Target, a bacterial DUF1488 family protein: MTVRPNTTVDFRDARYLTWNGFRKQAQFWVRVGRDEVLCRVSRDALVRRLGHIDTDRDLLQAARANFDEITQRCAALIDASRFERDGSVLLGPDDWNASATPA

Starting binder, a helical miniprotein of 83 residues: MSFEEFMKKLMGEDTLESQKKIIFANPEAVRILEEIAKAKTEKEIRAKRRELKAAYERSGGSEEARIINKNVLQNVKDFADAQ

A model of the two together, with the target as the first chain:
Amino acid sequence: MTVRPNTTVDFRDARYLTWNGFRKQAQFWVRVGRDEVLCRVSRDALVRRLGHIDTDRDLLQAARANFDEITQRCAALIDASRFERDGSVLLGPDDWNASATPA
Amino acid sequence: MSFEEFMKKLMGEDTLESQKKIIFANPEAVRILEEIAKAKTEKEIRAKRRELKAAYERSGGSEEARIINKNVLQNVKDFADAQ
Repeated sequence: MTVRPNTTVDFRDARYLTWNGFRKQAQFWVRVGRDEVLCRVSRDALVRRLGHIDTDRDLLQAARANFDEITQRCAALIDASRFERDGSVLLGPDDWNASATPA
Repeated sequence: MSFEEFMKKLMGEDTLESQKKIIFANPEAVRILEEIAKAKTEKEIRAKRRELKAAYERSGGSEEARIINKNVLQNVKDFADAQ
């Protein structure tokens, strides 16, 4: 079920943002009602949005520095029901350039 | 791979000290993570992940620990999927 447009996303757990070196992604959990939703931010999205970043450490720090924008973008994906096959949300490079208009 | 290399990928190099303290406070879980770092097959990694999950459930802990442990479990799953 999609809750439009006022999907309430609880971001308190997102402060435990971590780097996944196996997937080259920043990731964190959020709560949507009783559900826990994994949010991921790809390396390519971080590099495209924020510029050249040489290391996984710098990528994680860049994600932390842009936490508010990242969480707002992930909430928009949740609100639009843009889930991956595993139920996670992936903020990819095209999602930061998209103005919320599906192609 | 070495346990040190595995943990760097699992947690990231800039992990907060409070998170490190929680992860290393559970010796049963750390031993299982050492075994996962040395595992040779996706099947072995997934079996050890089930043991790791059970170890976290036995230890309990704060809401912070629950979320950190959940991150660890997800990253181990991703490691298995990459095999």

The site centers on target strands bearing Thr18, Asn20, Gln27 and Trp29, with Tyr16, the Gly21–Arg23 loop and several arginines around them. Binder helix 5 lies against the strands, helix 1 meets the loop, and helix 2 reaches target Arg57, Gln61 and Arg64. All structures and binding outcomes here are computational predictions, and none comes from an assay.

Each variant mutates the running best, initially the starting binder, and its mutations carry forward only if it replaces that design.

## Variant 1

If the binder undergoes p.Gln19His and p.Phe79His, its complex with the target is predicted to form more readily. In helix 2, Gln19 only grazes target Tyr16 and Leu17, whereas His19 rests against the Tyr16 ring, as binder Ile68 now does too. His79 keeps the old contact with target Phe22. Fuller packing around Tyr16 may explain the gain, though neither mutation is tested alone. This becomes the running best.

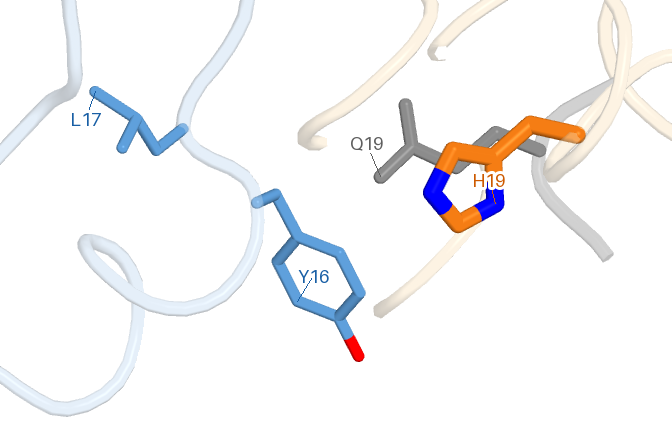
Binder p.Gln19His, with the old side chain gray, the new one orange, and target Tyr16 and Leu17 blue. Here and below, any dashes link polar atoms that lie close in one sampled model; some don't hold up in repeat predictions, and the text doesn't count them.

## Variant 2

Two changes are made to the binder: p.Asp14Glu and p.Lys38Ala. The predicted outcome for binding is essentially no change. In helix 2, the longer Glu14 keeps the salt bridge to target Arg64 and reaches Leu60, without evident benefit. Position 38, in helix 3, has no lasting target contact either way. Neither mutation is kept.

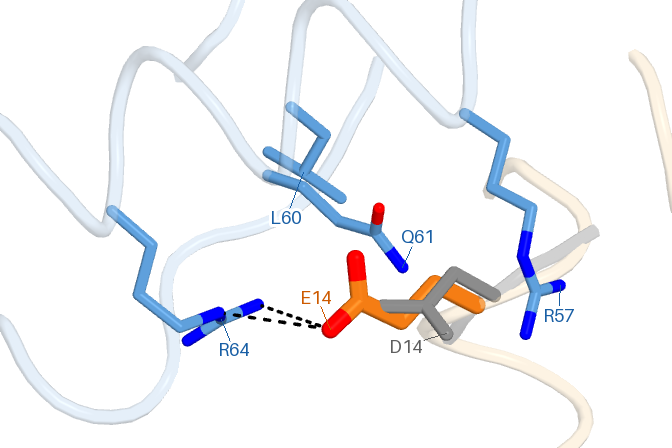
Binder p.Asp14Glu with target Arg57, Leu60, Gln61 and Arg64.

## Variant 3

When p.Asp14Glu and p.Lys70Ala are modeled, the complex is destabilized. Glu14 still pairs with target Arg64 and adds a hydrogen bond to Gln61. In helix 5, Ala70 stays against target Trp29 but loses lysine's salt bridge to Glu36. Given variant 2, that loss is the likelier cost in this background. The running best stands.

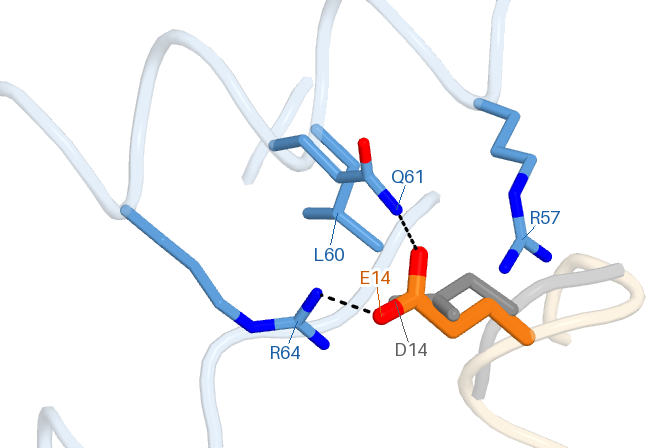
Binder p.Asp14Glu beside target Arg57, Leu60, Gln61 and Arg64.

## Variant 4

Predicted engagement of the target by the p.Ser18Thr, p.Ala54Gly variant persists about unchanged. Neither position, in helices 2 and 4 respectively, holds a steady target contact before or after, which fits the neutral result. Both mutations are set aside.

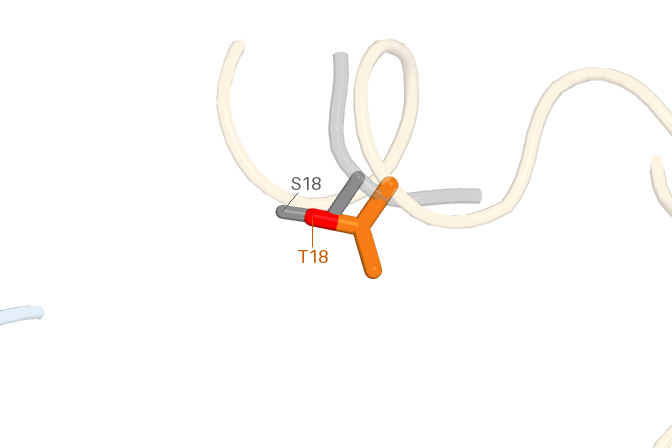
Binder p.Ser18Thr, with no target residue near enough to draw.

## Variant 5

The p.Lys70Gln, p.Asn75Tyr variant is expected to leave the binder far less able to bind the target. It yields no reliable structure of the complex and is dropped. Previously, Lys70 pairs with target Glu36, and Asn75 hydrogen-bonds to target Asn20 and Gln27. A bulky tyrosine probably cannot reproduce the small amide's bonds, though the two mutations' effects are not separated.

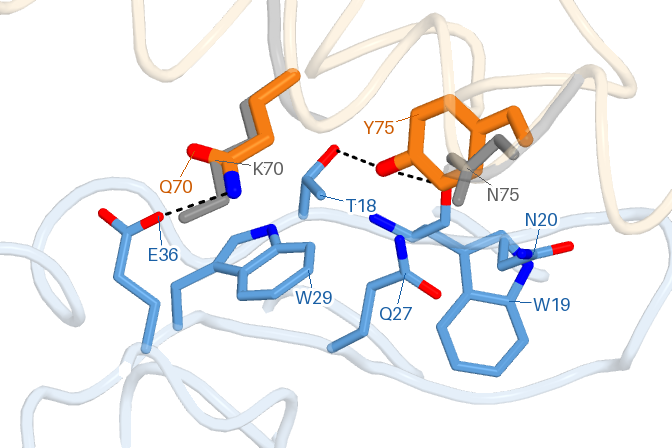
Binder p.Asn75Tyr and p.Lys70Gln with target Asn20, Gln27, Trp29 and Glu36.

## Variant 6

Under p.Asp14Glu, p.Ser18Thr, p.Lys70Ala and p.Asn71Asp, the binder's predicted affinity moves upward. Where Asp14 pairs only with target Arg64, Glu14 bridges Arg57 and Arg64, hydrogen-bonds to Gln61 and lies against Leu60. Binder Thr18 gains a hydrogen bond to target Arg64. In helix 5, Asp71 gives up asparagine's bond to the target Tyr16 backbone, keeps the one to Trp29, and adds bonds to target Thr18 and Gln27. Ala70 again forfeits the bridge to target Glu36.

A carboxylate at position 71 plausibly suits this cluster of hydrogen-bond donors. Although p.Asn71Asp is the only mutation not seen earlier, helix 2 also engages more fully, so the gain may depend on the combination. All four enter the new running best.

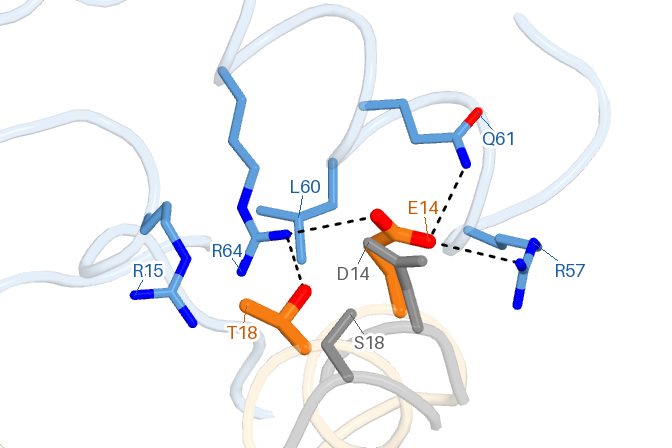
Binder p.Asp14Glu and p.Ser18Thr with target Arg57, Leu60, Gln61 and Arg64.

## Variant 7

If the binder undergoes p.Phe6Glu, p.Glu64Phe, p.Asp71Glu and p.Asn75Met, the complex is predicted to form far less readily. No dependable placement emerges, and the variant is discarded. The mutations remove an aromatic partner for target Phe22 and an acid paired with target Arg15. They also lengthen two residues bonded to the target strands, where reach probably matters as well as charge.

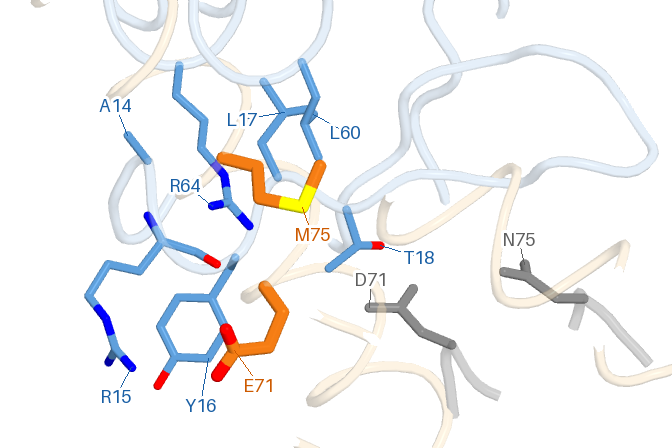
Binder p.Asp71Glu and p.Asn75Met, overlaid on the earlier design's pose, with target Arg15, Tyr16, Leu17 and Thr18.

## Variant 8

Four changes are made: p.Glu14Asp, p.Glu17Lys, p.His19Gln and p.His79Ala. The computed outcome for binding is a decline. Asp14 retains target Gln61 and Arg64, but neither it nor Lys17 keeps a salt bridge to Arg57. Gln19 loses histidine's bond to the target Arg15 backbone, while Ala79 still touches target Phe22. A looser hold by helix 2 seems the likeliest cause, and the running best stays.

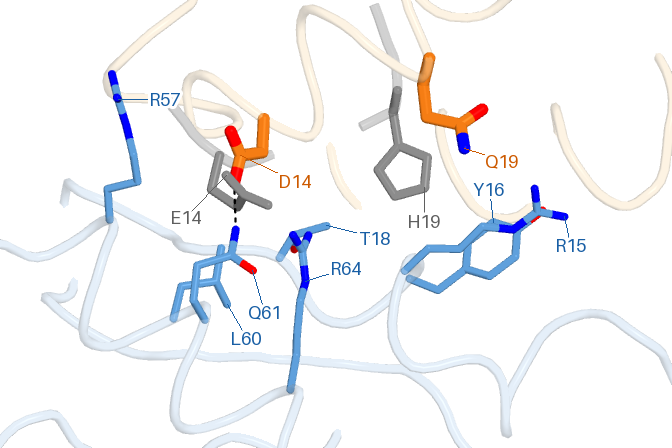
Binder p.Glu14Asp and p.His19Gln with target Arg15, Tyr16, Arg57, Gln61 and Arg64.

## Variant 9

When p.Lys9Gln and p.Glu63Asp are modeled, the complex is greatly destabilized. In helix 1, Gln9 still meets target Phe22 but loses the backbone hydrogen bond to Gly21. In helix 5, Asp63 loses glutamate's bridge to target Arg12, perhaps because it is too short. Helix 2 also sheds bonds to target Arg15, Arg57 and Arg64. Neither mutation carries forward.

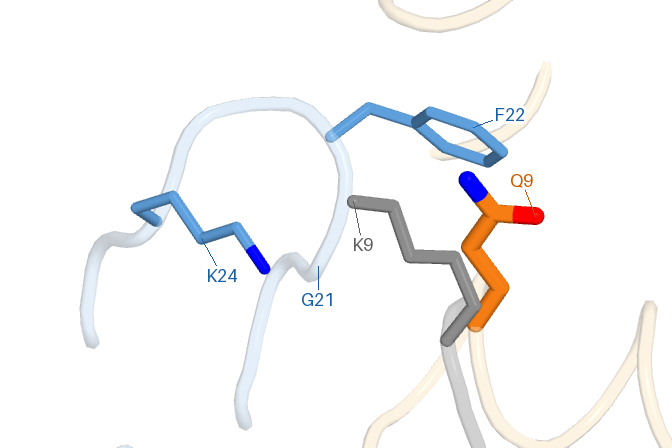
Binder p.Lys9Gln with target Gly21, Phe22 and Lys24.

## Variant 10

Predicted engagement of the target by the p.Met11Tyr, p.Asp78Met variant wanes sharply. Its bound structure is uncertain, and it is not kept. Met11 only brushes target Trp19, but Asp78 bridges target Arg23 and Arg40 and hydrogen-bonds to Asn20. Uncharged methionine cannot form those bridges, a likely cost, though added bulk at position 11 may contribute.

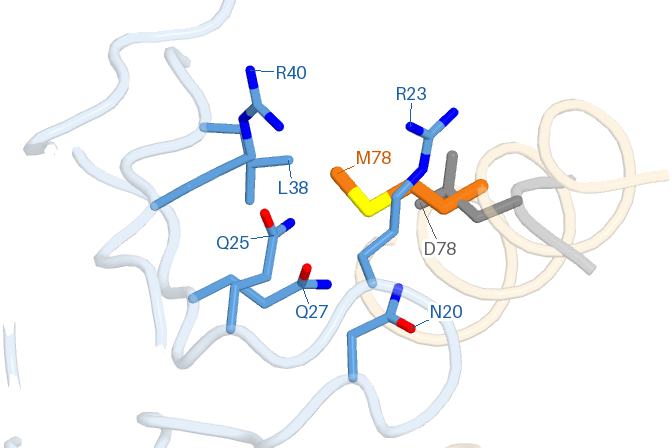
Binder p.Asp78Met with target Asn20, Arg23 and Arg40.

## Variant 11

The p.Met11Tyr, p.Gly12Tyr, p.Glu14Gln, p.His79Ile variant is expected to be much less able to bind. Tyr11 gains contact with target Thr18, the loop residue Tyr12 leans on target Trp19 and Arg57, and Ile79 retains target Phe22. Neutral Gln14, however, loses the bridges to target Arg57 and Arg64, and binder Leu10 and Thr15 lose bonds to the target backbone. The added packing apparently cannot repay these polar losses, and the variant is dropped.

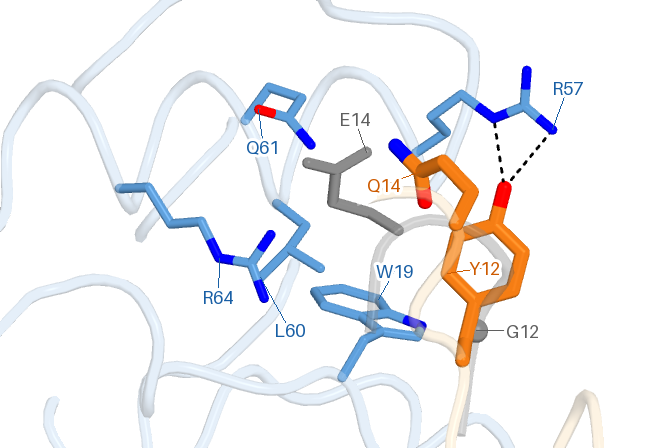
Binder p.Glu14Gln and p.Gly12Tyr with target Trp19, Arg57, Gln61 and Arg64.

## Variant 12

Under p.Lys9Arg, p.Leu10Ile, p.Ile67Arg and p.Ala70Leu, predicted affinity moves steeply downward. Ile67 lies against target Arg12, Tyr16 and Trp29. Arg67 gains a bridge to target Glu36 but leaves Tyr16 and brings positive charge near Arg12 and Arg31, which probably repel it. Leu70 keeps target Trp29 and adds Glu36. In helix 1, Ile10 preserves leucine's contacts, but Arg9 loses the bond to target Gly21 and Phe6 leaves target Phe22. None is adopted.

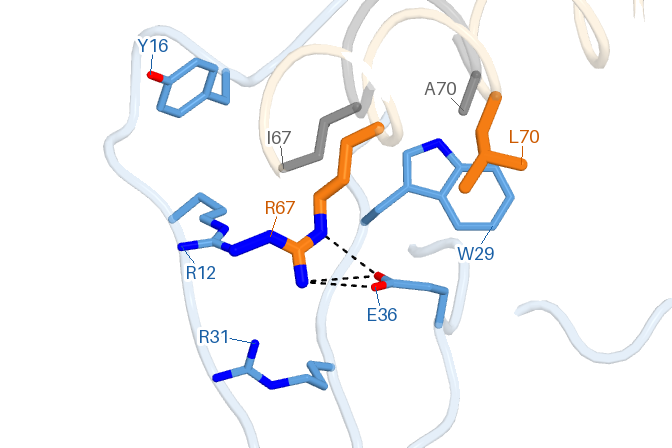
Binder p.Ile67Arg and p.Ala70Leu with target Arg12, Tyr16, Trp29, Arg31 and Glu36.

## Variant 13

If the binder undergoes p.Glu63Gln, p.Glu64Leu, p.Arg66Met and p.Gln74Phe, the complex is predicted to form much less readily. No trustworthy arrangement is found, so the running best remains. Neutralizing Glu63 and Glu64 removes the partners of target Arg12 and Arg15, a plausible cause. Arg66 has no steady contact to lose, while a ring replacing Gln74 might crowd target Leu38.

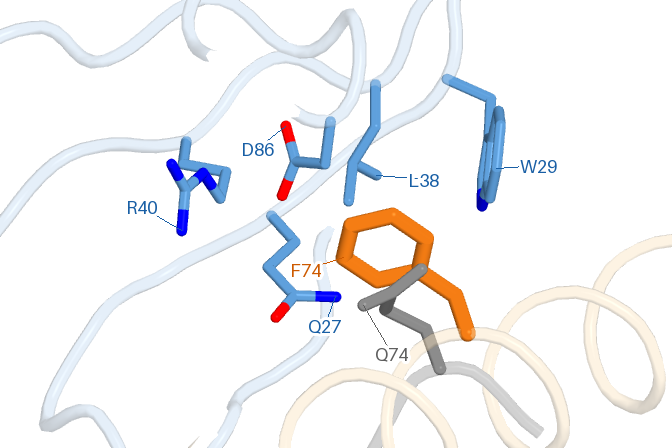
Binder p.Gln74Phe with target Gln27, Trp29, Leu38 and Arg40.

## Variant 14

The binder receives p.Glu14Tyr, p.His19Phe, p.Glu63Leu and p.Glu64Arg. The predicted outcome for binding is a large decline. The variant cannot be placed with confidence and is set aside. It removes acids paired with target Arg12, Arg15, Arg57 and Arg64, and phenylalanine cannot supply histidine's hydrogen bond to the Arg15 backbone. Lost charge complementarity is a reasonable explanation.

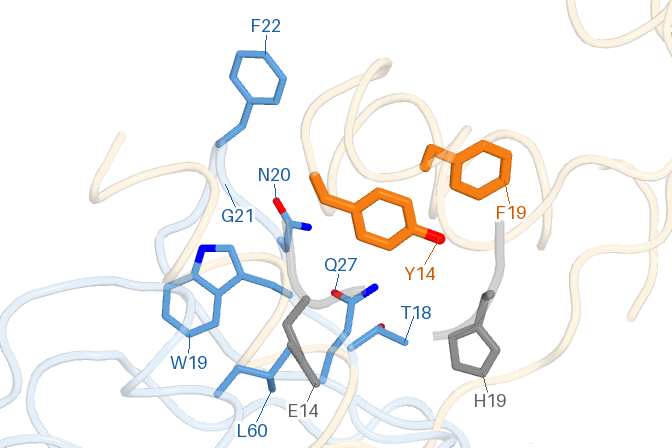
Binder p.Glu14Tyr and p.His19Phe, overlaid on the earlier design's pose, with target Thr18, Trp19, Asn20 and Phe22.

## Variant 15

When p.Glu17Asp, p.Thr18Ser, p.Arg66Gln and p.Ile67Glu are modeled, the complex is strongly destabilized. The shorter Asp17 loses the bridge to target Arg57. Glu67 pairs with target Arg12 but leaves Trp29 and sits near the like-charged Glu36. Either could be responsible, since Ser18 keeps the bond to target Arg64 and position 66 still lacks a steady contact. The running best is unchanged.

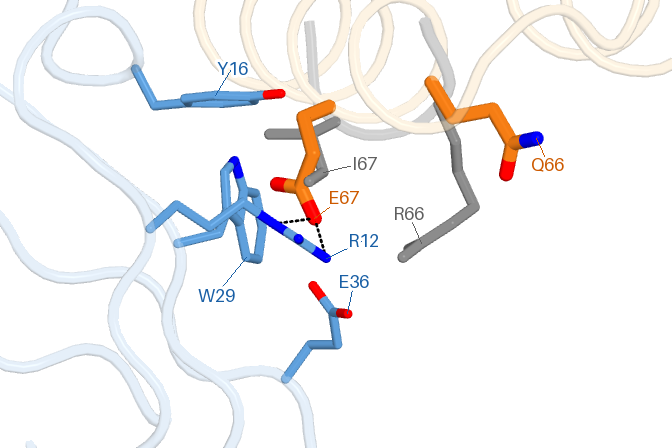
Binder p.Ile67Glu and p.Arg66Gln with target Arg12, Tyr16, Trp29 and Glu36.

## Variant 16

Computed engagement of the target by the p.Leu10Trp, p.Thr15Tyr, p.Ile67Tyr, p.Asp71Tyr variant falls steeply. No credible complex emerges, and the variant is discarded. Large rings replace Leu10 at target Phe22, Thr15 at target Trp19, and Ile67 and Asp71 around target Trp29. They probably overfill the interface and disrupt its hydrogen bonds.

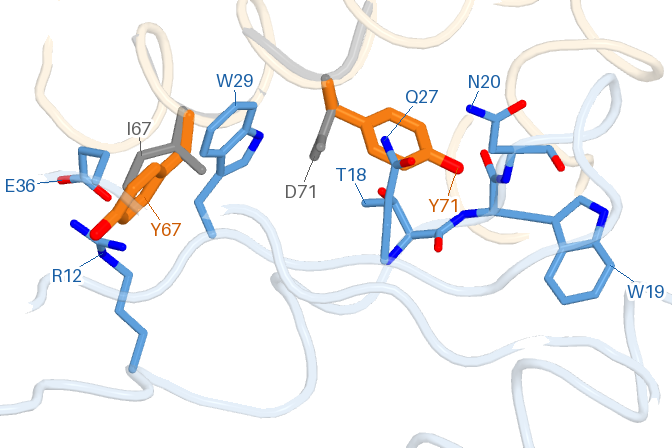
Binder p.Asp71Tyr and p.Ile67Tyr, overlaid on the earlier design's pose, with target Arg12, Thr18, Gln27 and Trp29.

## Variant 17

The p.Phe6Leu, p.Glu17Phe variant is predicted to leave the binder far less able to bind. Leu6 still touches target Phe22, but Phe17 offers nothing in place of the bridge to target Arg57, and binder Leu10 loses its backbone bond to target Gly21. Both the missing charge and the smaller side chain at position 6 may matter. Neither mutation is kept.

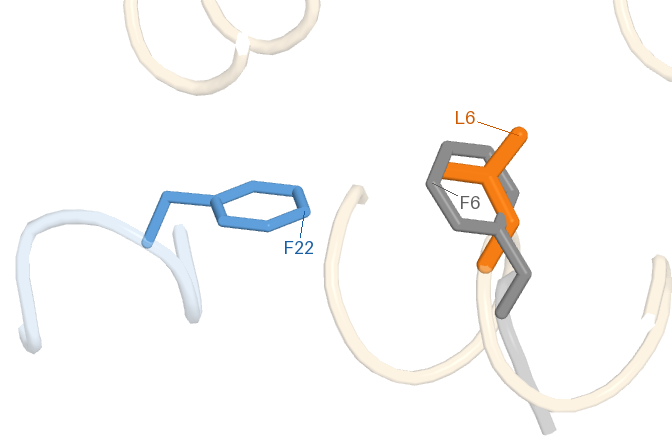
Binder p.Phe6Leu with target Phe22.

## Variant 18

Under p.Glu13Met, p.Glu63Asp, p.Glu64Asp and p.Ile68Leu, predicted affinity moves far downward. The aspartates keep their charge but lose the bridges to target Arg12 and Arg15 and the contact with Tyr16, again suggesting that length matters. Met13 and Leu68 lose only glancing contacts. The binder also shifts on the target, and its Glu14 no longer bridges target Arg57. The running best stands.

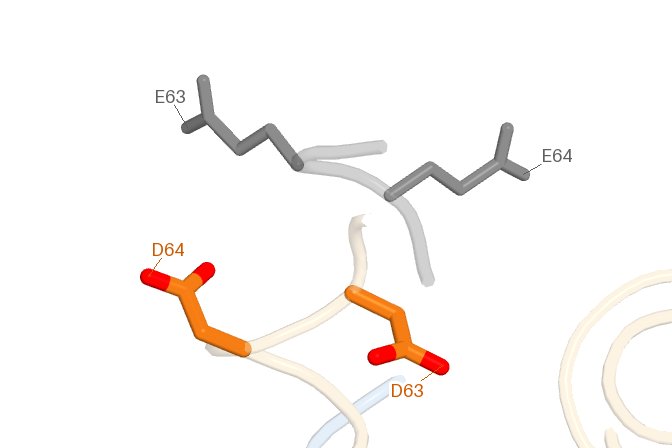
Binder p.Glu64Asp and p.Glu63Asp, with the old binder overlaid on the new pose and no target residue near enough to draw.

## The final design and what the target favors

The overall best is variant 6, predicted to bind far better than the starting binder. It carries p.Asp14Glu, p.Ser18Thr, p.Gln19His, p.Lys70Ala, p.Asn71Asp and p.Phe79His.

Final sequence: MSFEEFMKKLMGEETLETHKKIIFANPEAVRILEEIAKAKTEKEIRAKRRELKAAYERSGGSEEARIINADVLQNVKDHADAQ

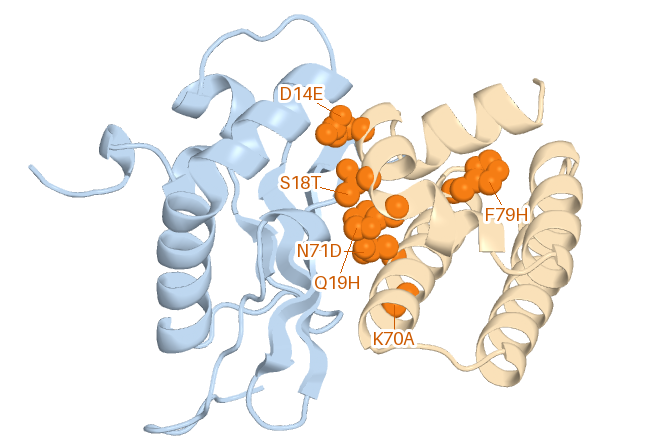
The final complex, with the target pale blue, the binder pale orange and side chains that differ from the start as orange spheres.

Because mutations are always tried in groups, preferences at single positions are inferences. The predictions favor acids that reach the target's arginines: binder Glu14 for Arg57 and Arg64, Glu17 for Arg57, Glu63 for Arg12, Glu64 for Arg15, and Asp78 for Arg23 and Arg40. At the center they favor short polar side chains, with binder Asp71 and Asn75 bonding to target Thr18, Asn20, Gln27 and Trp29. Binder Thr15, Thr18 and His19 add hydrogen bonds from helix 2.

The favored packing puts uncharged Ile67 against target Tyr16 and Trp29, and binder Phe6, Lys9, Leu10 and His79 around target Phe22, with helix 1 bonded to the target Gly21 backbone. The predictions argue against shortening the interface glutamates, removing or reversing the paired acids' charge, putting either charge at position 67, and introducing bulky side chains at positions 71 and 75.